User: The target is a bacterial OsmC family peroxiredoxin.

Target sequence: MPDVRVDLHWTGTGLEFEGGPSGGVRVRLDGNSRSAISPIQAMLLSLVGCTAADIVDILTKMRVPLDGLEVVAEGDRAPEPPRRFVRIRLVYRVHVPEDARAKVERAVALSHEKYCSVLHTLRPDVVIETAIELVP

Starting nanobody, numbered sequentially: QVQLVESGGGLVQSGDSLRLSCTASGRIRSGYINGWYRQAPGKRRELVADIFIDGVIEYADSVKGRFTISRDNTKDTVYLQMNSLKPEDTAVYYCNAGKLRRRFDYWGKGTQVTVSS

Structure prediction before any mutation:
Amino acid sequence: MPDVRVDLHWTGTGLEFEGGPSGGVRVRLDGNSRSAISPIQAMLLSLVGCTAADIVDILTKMRVPLDGLEVVAEGDRAPEPPRRFVRIRLVYRVHVPEDARAKVERAVALSHEKYCSVLHTLRPDVVIETAIELVP
Amino acid sequence: QVQLVESGGGLVQSGDSLRLSCTASGRIRSGYINGWYRQAPGKRRELVADIFIDGVIEYADSVKGRFTISRDNTKDTVYLQMNSLKPEDTAVYYCNAGKLRRRFDYWGKGTQVTVSS
Repeated sequence: MPDVRVDLHWTGTGLEFEGGPSGGVRVRLDGNSRSAISPIQAMLLSLVGCTAADIVDILTKMRVPLDGLEVVAEGDRAPEPPRRFVRIRLVYRVHVPEDARAKVERAVALSHEKYCSVLHTLRPDVVIETAIELVP
Repeated sequence: QVQLVESGGGLVQSGDSLRLSCTASGRIRSGYINGWYRQAPGKRRELVADIFIDGVIEYADSVKGRFTISRDNTKDTVYLQMNSLKPEDTAVYYCNAGKLRRRFDYWGKGTQVTVSS
């Protein structure tokens, strides 16, 4: 049995699709980004969701009081098909006490170096740039 | 399932040293956060020291410079070397093992350390 399974069907309209895990929550995709998130945006969102989940878990285990987390990701794509991401910039806005900077930096590093499965599924030559902003 | 067993507690005099050991019945090498906590009568359990998954160590302020935590992954054992013991260090000492992506830690049953003046 596979660890993860999803299905997707075309709605019959434009480049609009609906899918998800069996018996689970449905998600819409739109190849044109009009009525729903595009597939490439969904890929980028899955990356930040994975790293964000790691960061919340790690900081909790470090006993850091975490009041909030926002992440912005921006991706540059190759100019020619398949127009894959070649550079992704991640900005983490982490709501923690000012004295937690070193622990936040360690949590991000642990996620990026080892624990984020989505990041490690990307080609290793994608340039990842990271910024961390503490919000006391 | 992991079971943790502490040993090495006892009655000592102020200024003495003591070494606690915590041995796991299951494999706890890489990927675990290992720690020592203590609880004095009438007080809440408090952190003494831990080793995070990347090997970085943290100590409570009250024990810095006196206590040393270490881990021997070949024996699935975590140690707490306690030097310059004080009566205030009197407590039941518990070892702990936590893991990322798990909500609950494993705890030992504890070992008593008593420091007489």

All structures and binding effects here are computational estimates that experiments would have to confirm.

What does D54L/L100D do? The binder's D54 forms a salt bridge with target R106 and touches L110, while its L100 rests against target I58 and Y115.

Model: Predicted affinity is far lower, with no reliable pose. Losing a charge pair or placing a carboxylate against a hydrophobic surface could each be responsible. The starting design remains the parent sequence.

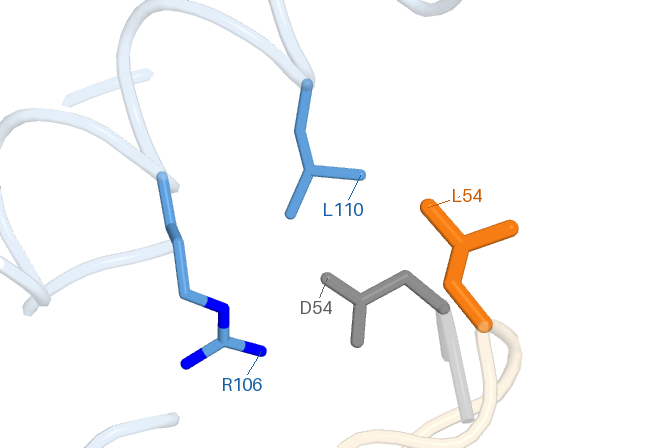
D54L is overlaid on the parent's pose near target R106 and L110, with the old side chain gray, the new orange and target residues blue. Throughout, dashed lines are the polar contacts of just the one model drawn; the text goes by what most predictions agree on, which may be fewer bonds.

User: What about I53T/D105T? I53 contacts target Y115, and D105 only grazes target K61.

Model: Predicted affinity drops sharply, and the binding mode becomes uncertain. Threonine may be too polar beside the tyrosine ring, though D105T could also contribute.

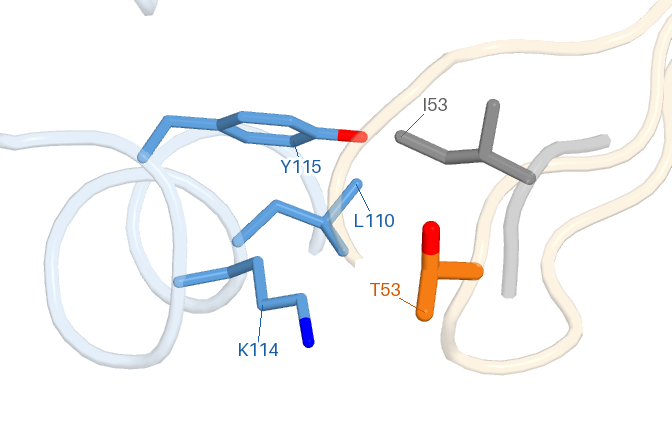
I53T is shown with target L110, K114 and Y115.

User: I33, in CDR1, leans on target K61. How does I33R fare?

Model: It has much lower predicted affinity and no dependable pose. A long, positive arginine probably sits poorly beside the target's lysine.

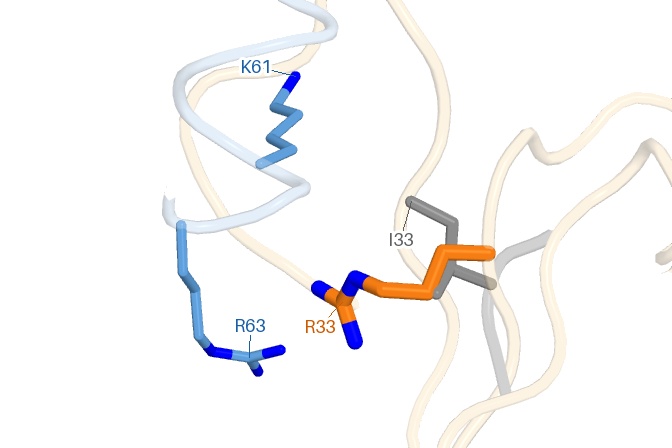
I33R appears with target K61 and R63.

User: And K99W/R101K, in CDR3? K99's backbone hydrogen-bonds to target K61. R101 pairs with target D54, and its backbone bonds to target D57.

Model: Predicted affinity is far lower, and the complex is poorly defined. Tryptophan may crowd the loop, or lysine may fail to reproduce arginine's reach and geometry.

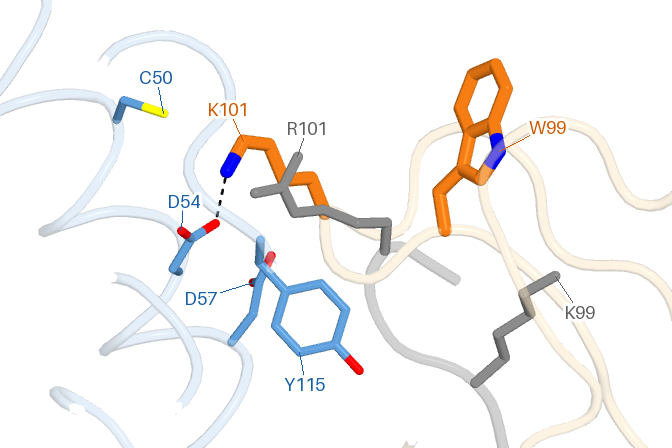
R101K and K99W are shown with target C50, D54, D57 and Y115.

User: What happens with D54N/L100M? These residues meet target R106 and L110, and I58 and Y115, respectively.

Model: Predicted affinity falls steeply, leaving no trustworthy pose. Both replacements tried at binder D54 remove its charge, which suggests the salt bridge matters, but both come with a mutation at 100.

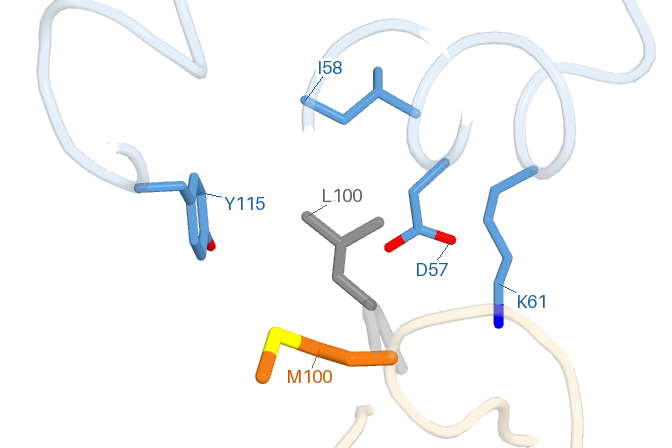
L100M is overlaid on the parent's pose near target D57, I58, K61 and Y115.

User: What of R101S alone, at the residue engaging target D54 and D57?

Model: Predicted affinity is much lower, and no convincing pose emerges. Serine is short and neutral, so it presumably cannot replace the salt bridge to target D54.

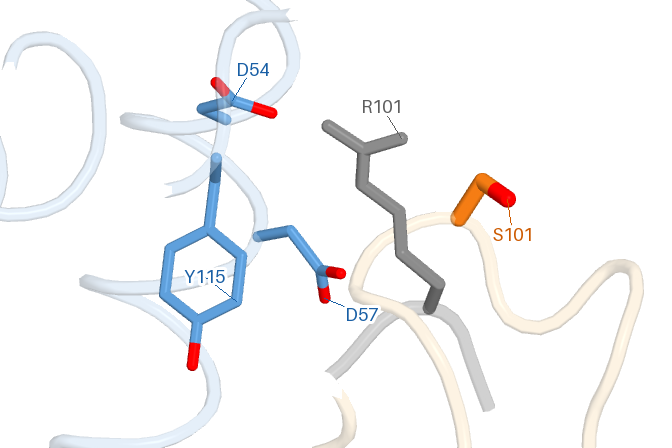
R101S appears with target D54, D57 and Y115.

User: R102 hydrogen-bonds to target K61 through its backbone. What does R102V do?

Model: Predicted affinity is higher, and this design becomes the parent sequence. The backbone bond survives, binder L100 gains contact with target D57, and binder D105 forms a salt bridge with target K61. Removing a positive charge near that lysine may ease repulsion.

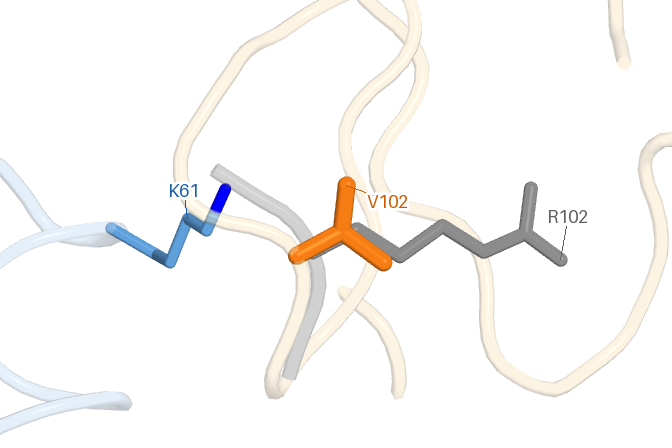
R102V is shown with target K61.

User: In this parent sequence, I53 touches target L110 and Y115. What about I53M?

Model: Predicted affinity is lower, so isoleucine stays. Methionine keeps Y115 but loses L110, suggesting that a branched side chain spans the two better than a flexible, linear one.

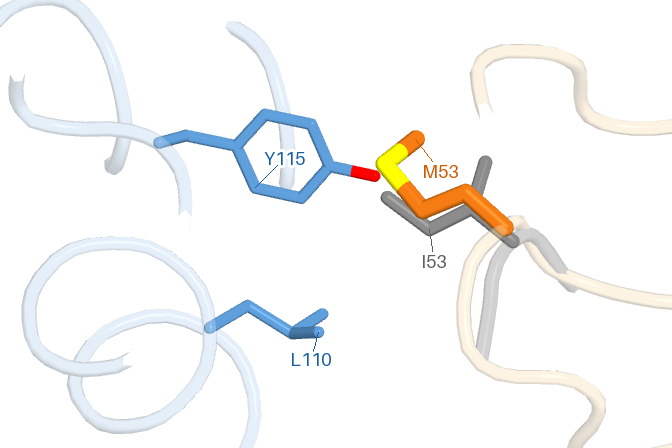
I53M appears with target L110 and Y115.

User: And I53V/L100V? I53 meets target L110 and Y115, while L100 meets target D57, I58 and Y115.

Model: This design has higher predicted affinity and becomes the parent sequence, retaining R102V. V53 holds both contacts, and V100 keeps I58 and Y115 but gives up D57. Binder R101 now lies against target A53 and D57, while the D105 salt bridge disappears. Smaller side chains may let the loops settle more snugly, though neither mutation can be credited separately.

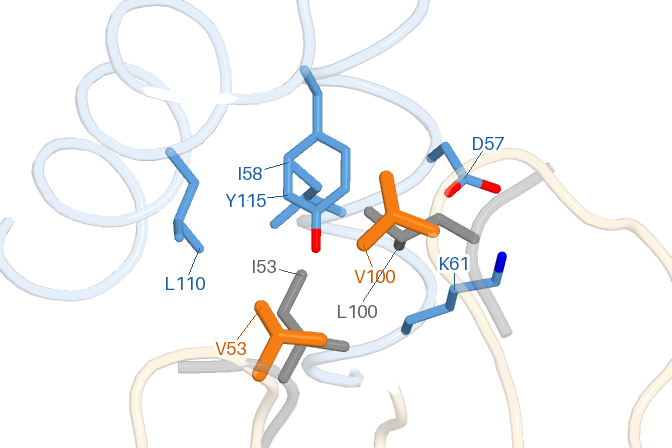
L100V and I53V are shown with target D57, I58, K61, L110 and Y115.

User: How does F52M/V53G fare? F52, in CDR2, nestles among target I58, K61, M62 and L110, and V53 touches L110 and Y115.

Model: Predicted affinity is far lower, without a reliable pose. Losing the ring and the neighboring side chain likely strips away much of the hydrophobic contact.

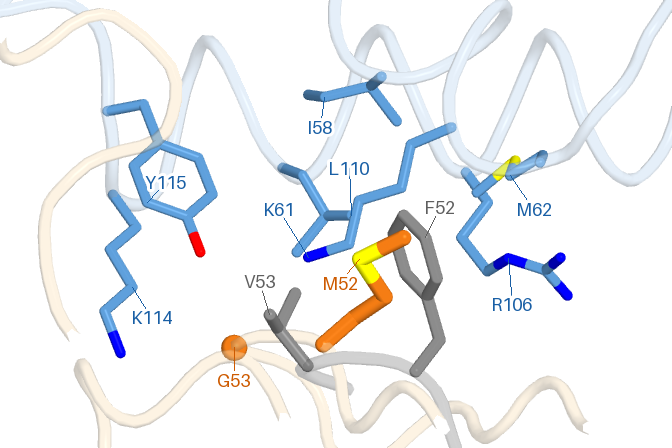
F52M and V53G appear with target I58, K61, M62, R106, L110, K114 and Y115.

User: What about I33V/F52W? I33 contacts target K61, and F52 occupies that same patch.

Model: Predicted affinity drops a long way. W52 keeps the patch and reaches target R106, and binder R101 rests more closely on target D54. However, V33 has no stable contact, and binder L47, V53 and R101 lose their packing against target R63, L110 and D57, respectively. The larger ring may displace its neighbors.

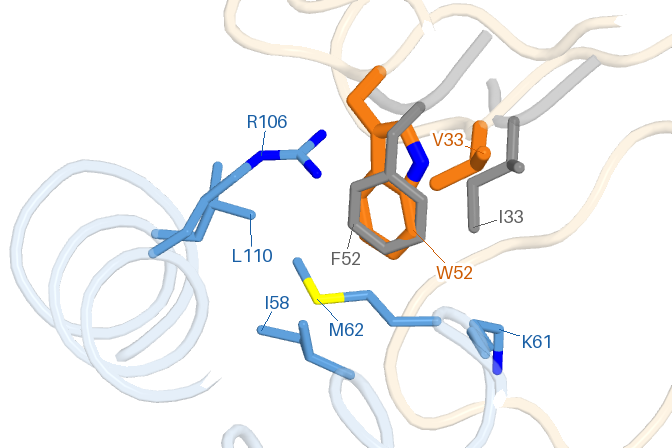
F52W and I33V are shown with target I58, K61, M62, R106 and L110.

User: And F52W/E58D? Besides F52's patch, this involves E58's salt bridges to target R63 and K103.

Model: Again, predicted affinity is much lower. The shorter D58 pairs with target R106 instead, W52 also reaches R106, and binder R101 bonds to target C50's backbone. Binder I33 and K99 lose target K61, and V53 loses L110. That last loss occurs in both tryptophan designs, hinting at crowding, although F52W is never tested alone.

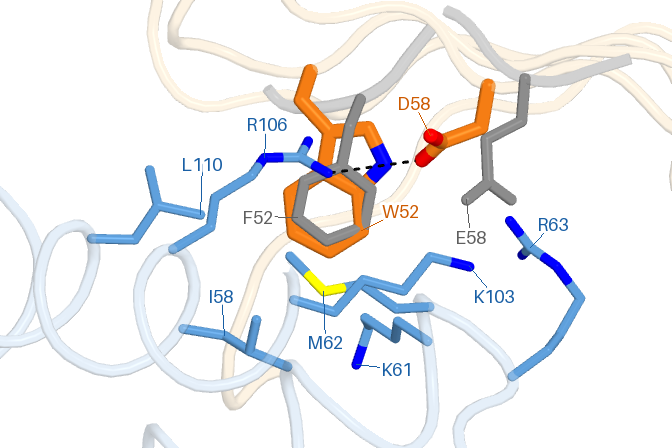
F52W and E58D appear with target I58, K61, M62, R63, K103, R106 and L110.

User: What does D50M/F52A do? D50 forms a salt bridge with target R63, and F52 covers the patch around target I58 and M62.

Model: Predicted affinity falls sharply, and the pose is unresolved. A charge pair and a large hydrophobic surface vanish together, and either loss might suffice.

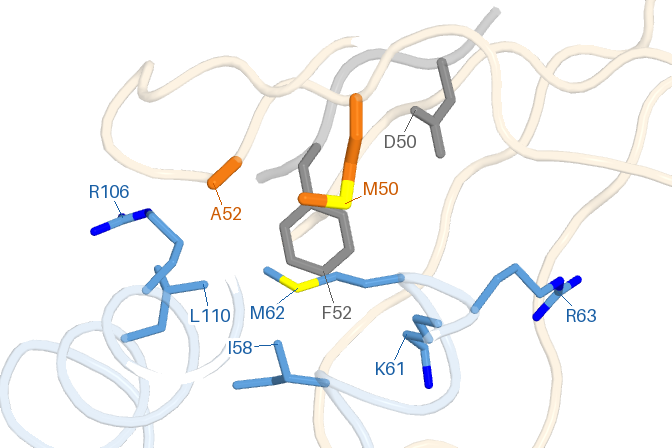
F52A and D50M are shown with target I58, K61, M62, R63, R106 and L110.

User: R101 now lies against target A53 and D57, bonds to D57 through its backbone and pairs with target D54. What about R101M?

Model: Predicted affinity is far lower. Methionine preserves the packing and backbone bond, losing only the salt bridge, which points to that charge pair as important. Since lysine does not clearly substitute in K99W/R101K, arginine's shape may count too.

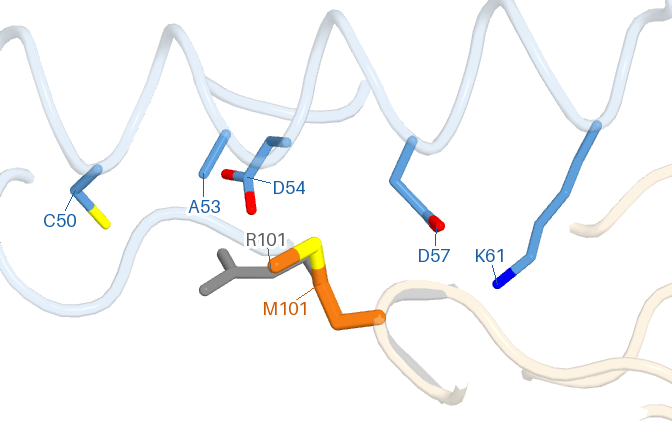
R101M appears with target C50, A53, D54, D57 and K61.

User: How does I33P affect a position that touches target K61?

Model: It brings much lower predicted affinity and an uncertain pose. Proline may distort the backbone, and like arginine and valine, it may fit the lysine's aliphatic stem less well than isoleucine.

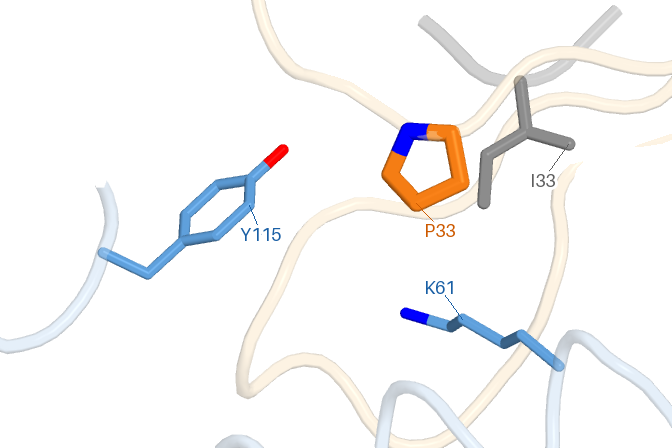
I33P is shown with target K61 and Y115.

User: And V53N/K99E? V53 contacts target L110 and Y115, and K99's backbone bonds to target K61.

Model: Predicted affinity declines steeply, with no credible pose. Polar asparagine probably suits those hydrophobic neighbors poorly. The effect of reversing the charge at 99 cannot be separated out.

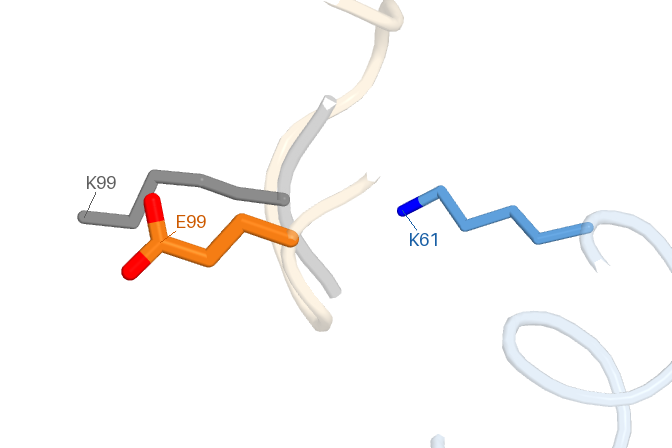
K99E appears with target K61.

User: What about D50Y alone, at the aspartate paired with target R63?

Model: Predicted affinity is far lower, and no pose is well supported. Tyrosine, like the earlier methionine, removes the charge and adds bulk, so a small acid seems preferred.

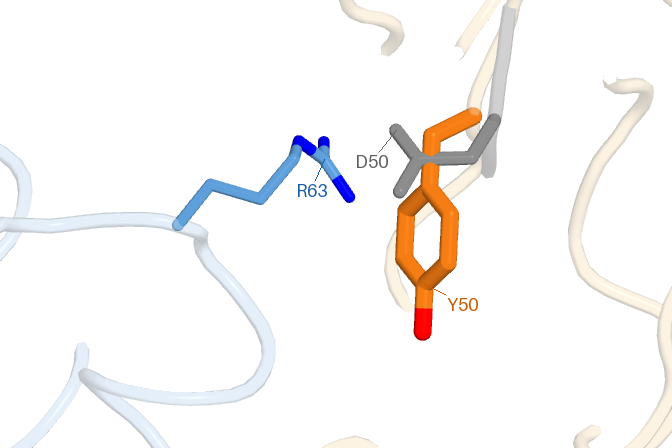
D50Y is overlaid on the parent's pose near target R63.

User: What happens with V53N/V102A? V53 touches target L110 and Y115, and V102's backbone bonds to target K61.

Model: Predicted affinity is much lower, and the binding mode is unclear. Alanine could still make a backbone bond, so asparagine is the likelier cause, though it is never tested alone.

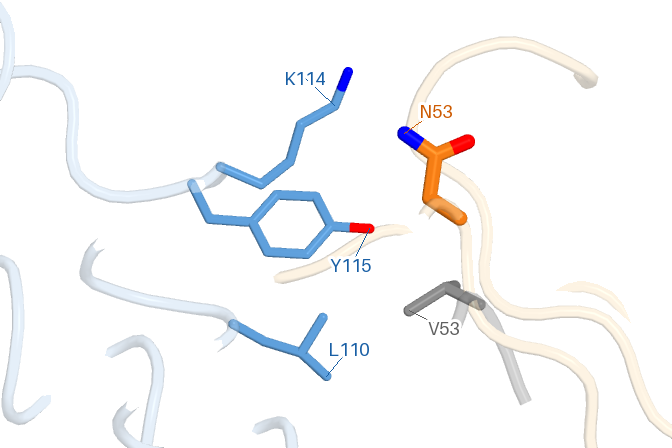
V53N is shown with target L110, K114 and Y115.

User: Which design is best overall?

Model: I53V/L100V/R102V, which has far higher predicted affinity than the start and a confidently modelled interface.

Final sequence: QVQLVESGGGLVQSGDSLRLSCTASGRIRSGYINGWYRQAPGKRRELVADIFVDGVIEYADSVKGRFTISRDNTKDTVYLQMNSLKPEDTAVYYCNAGKVRVRFDYWGKGTQVTVSS

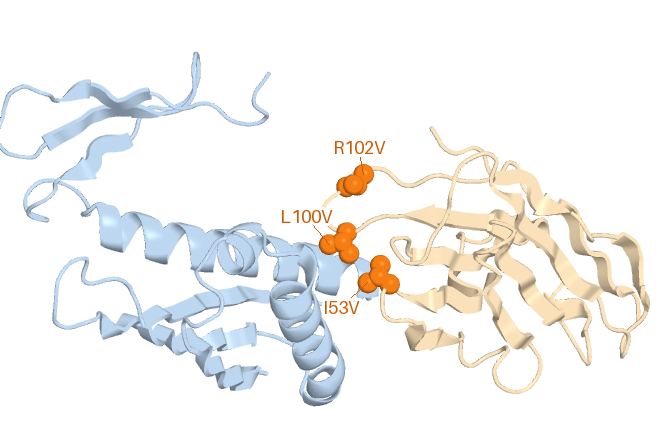
The final complex shows the target in pale blue, the binder in pale orange and the mutated side chains as orange spheres.

User: What does this target want from a binder?

Model: The predictions favor a closely fitted hydrophobic center surrounded by complementary charges. Binder F52 covers target I58, K61, M62 and L110, with I33 alongside K61. Compact, branched residues suit binder positions 53 and 100, where valines meet target Y115 and either L110 or I58. Binder L47 and V56 rest against target R63 and R106, but are never varied.

Around that center, the predictions favor arginine at binder 101 for target D54 and aspartate at binder 50 for target R63. Binder D54 and E58 add acids facing target R106, R63 and K103, though their support comes only from paired mutations. Binder positions 99 and 102 hold target K61 through their backbones, and neutral valine is preferred to arginine at 102.

The predictions argue against removing the charges at binder 50 or 101, putting arginine or proline at 33, or using methionine at 53. Less certainly, they also disfavor resizing F52 and placing polar residues at 53 or 100.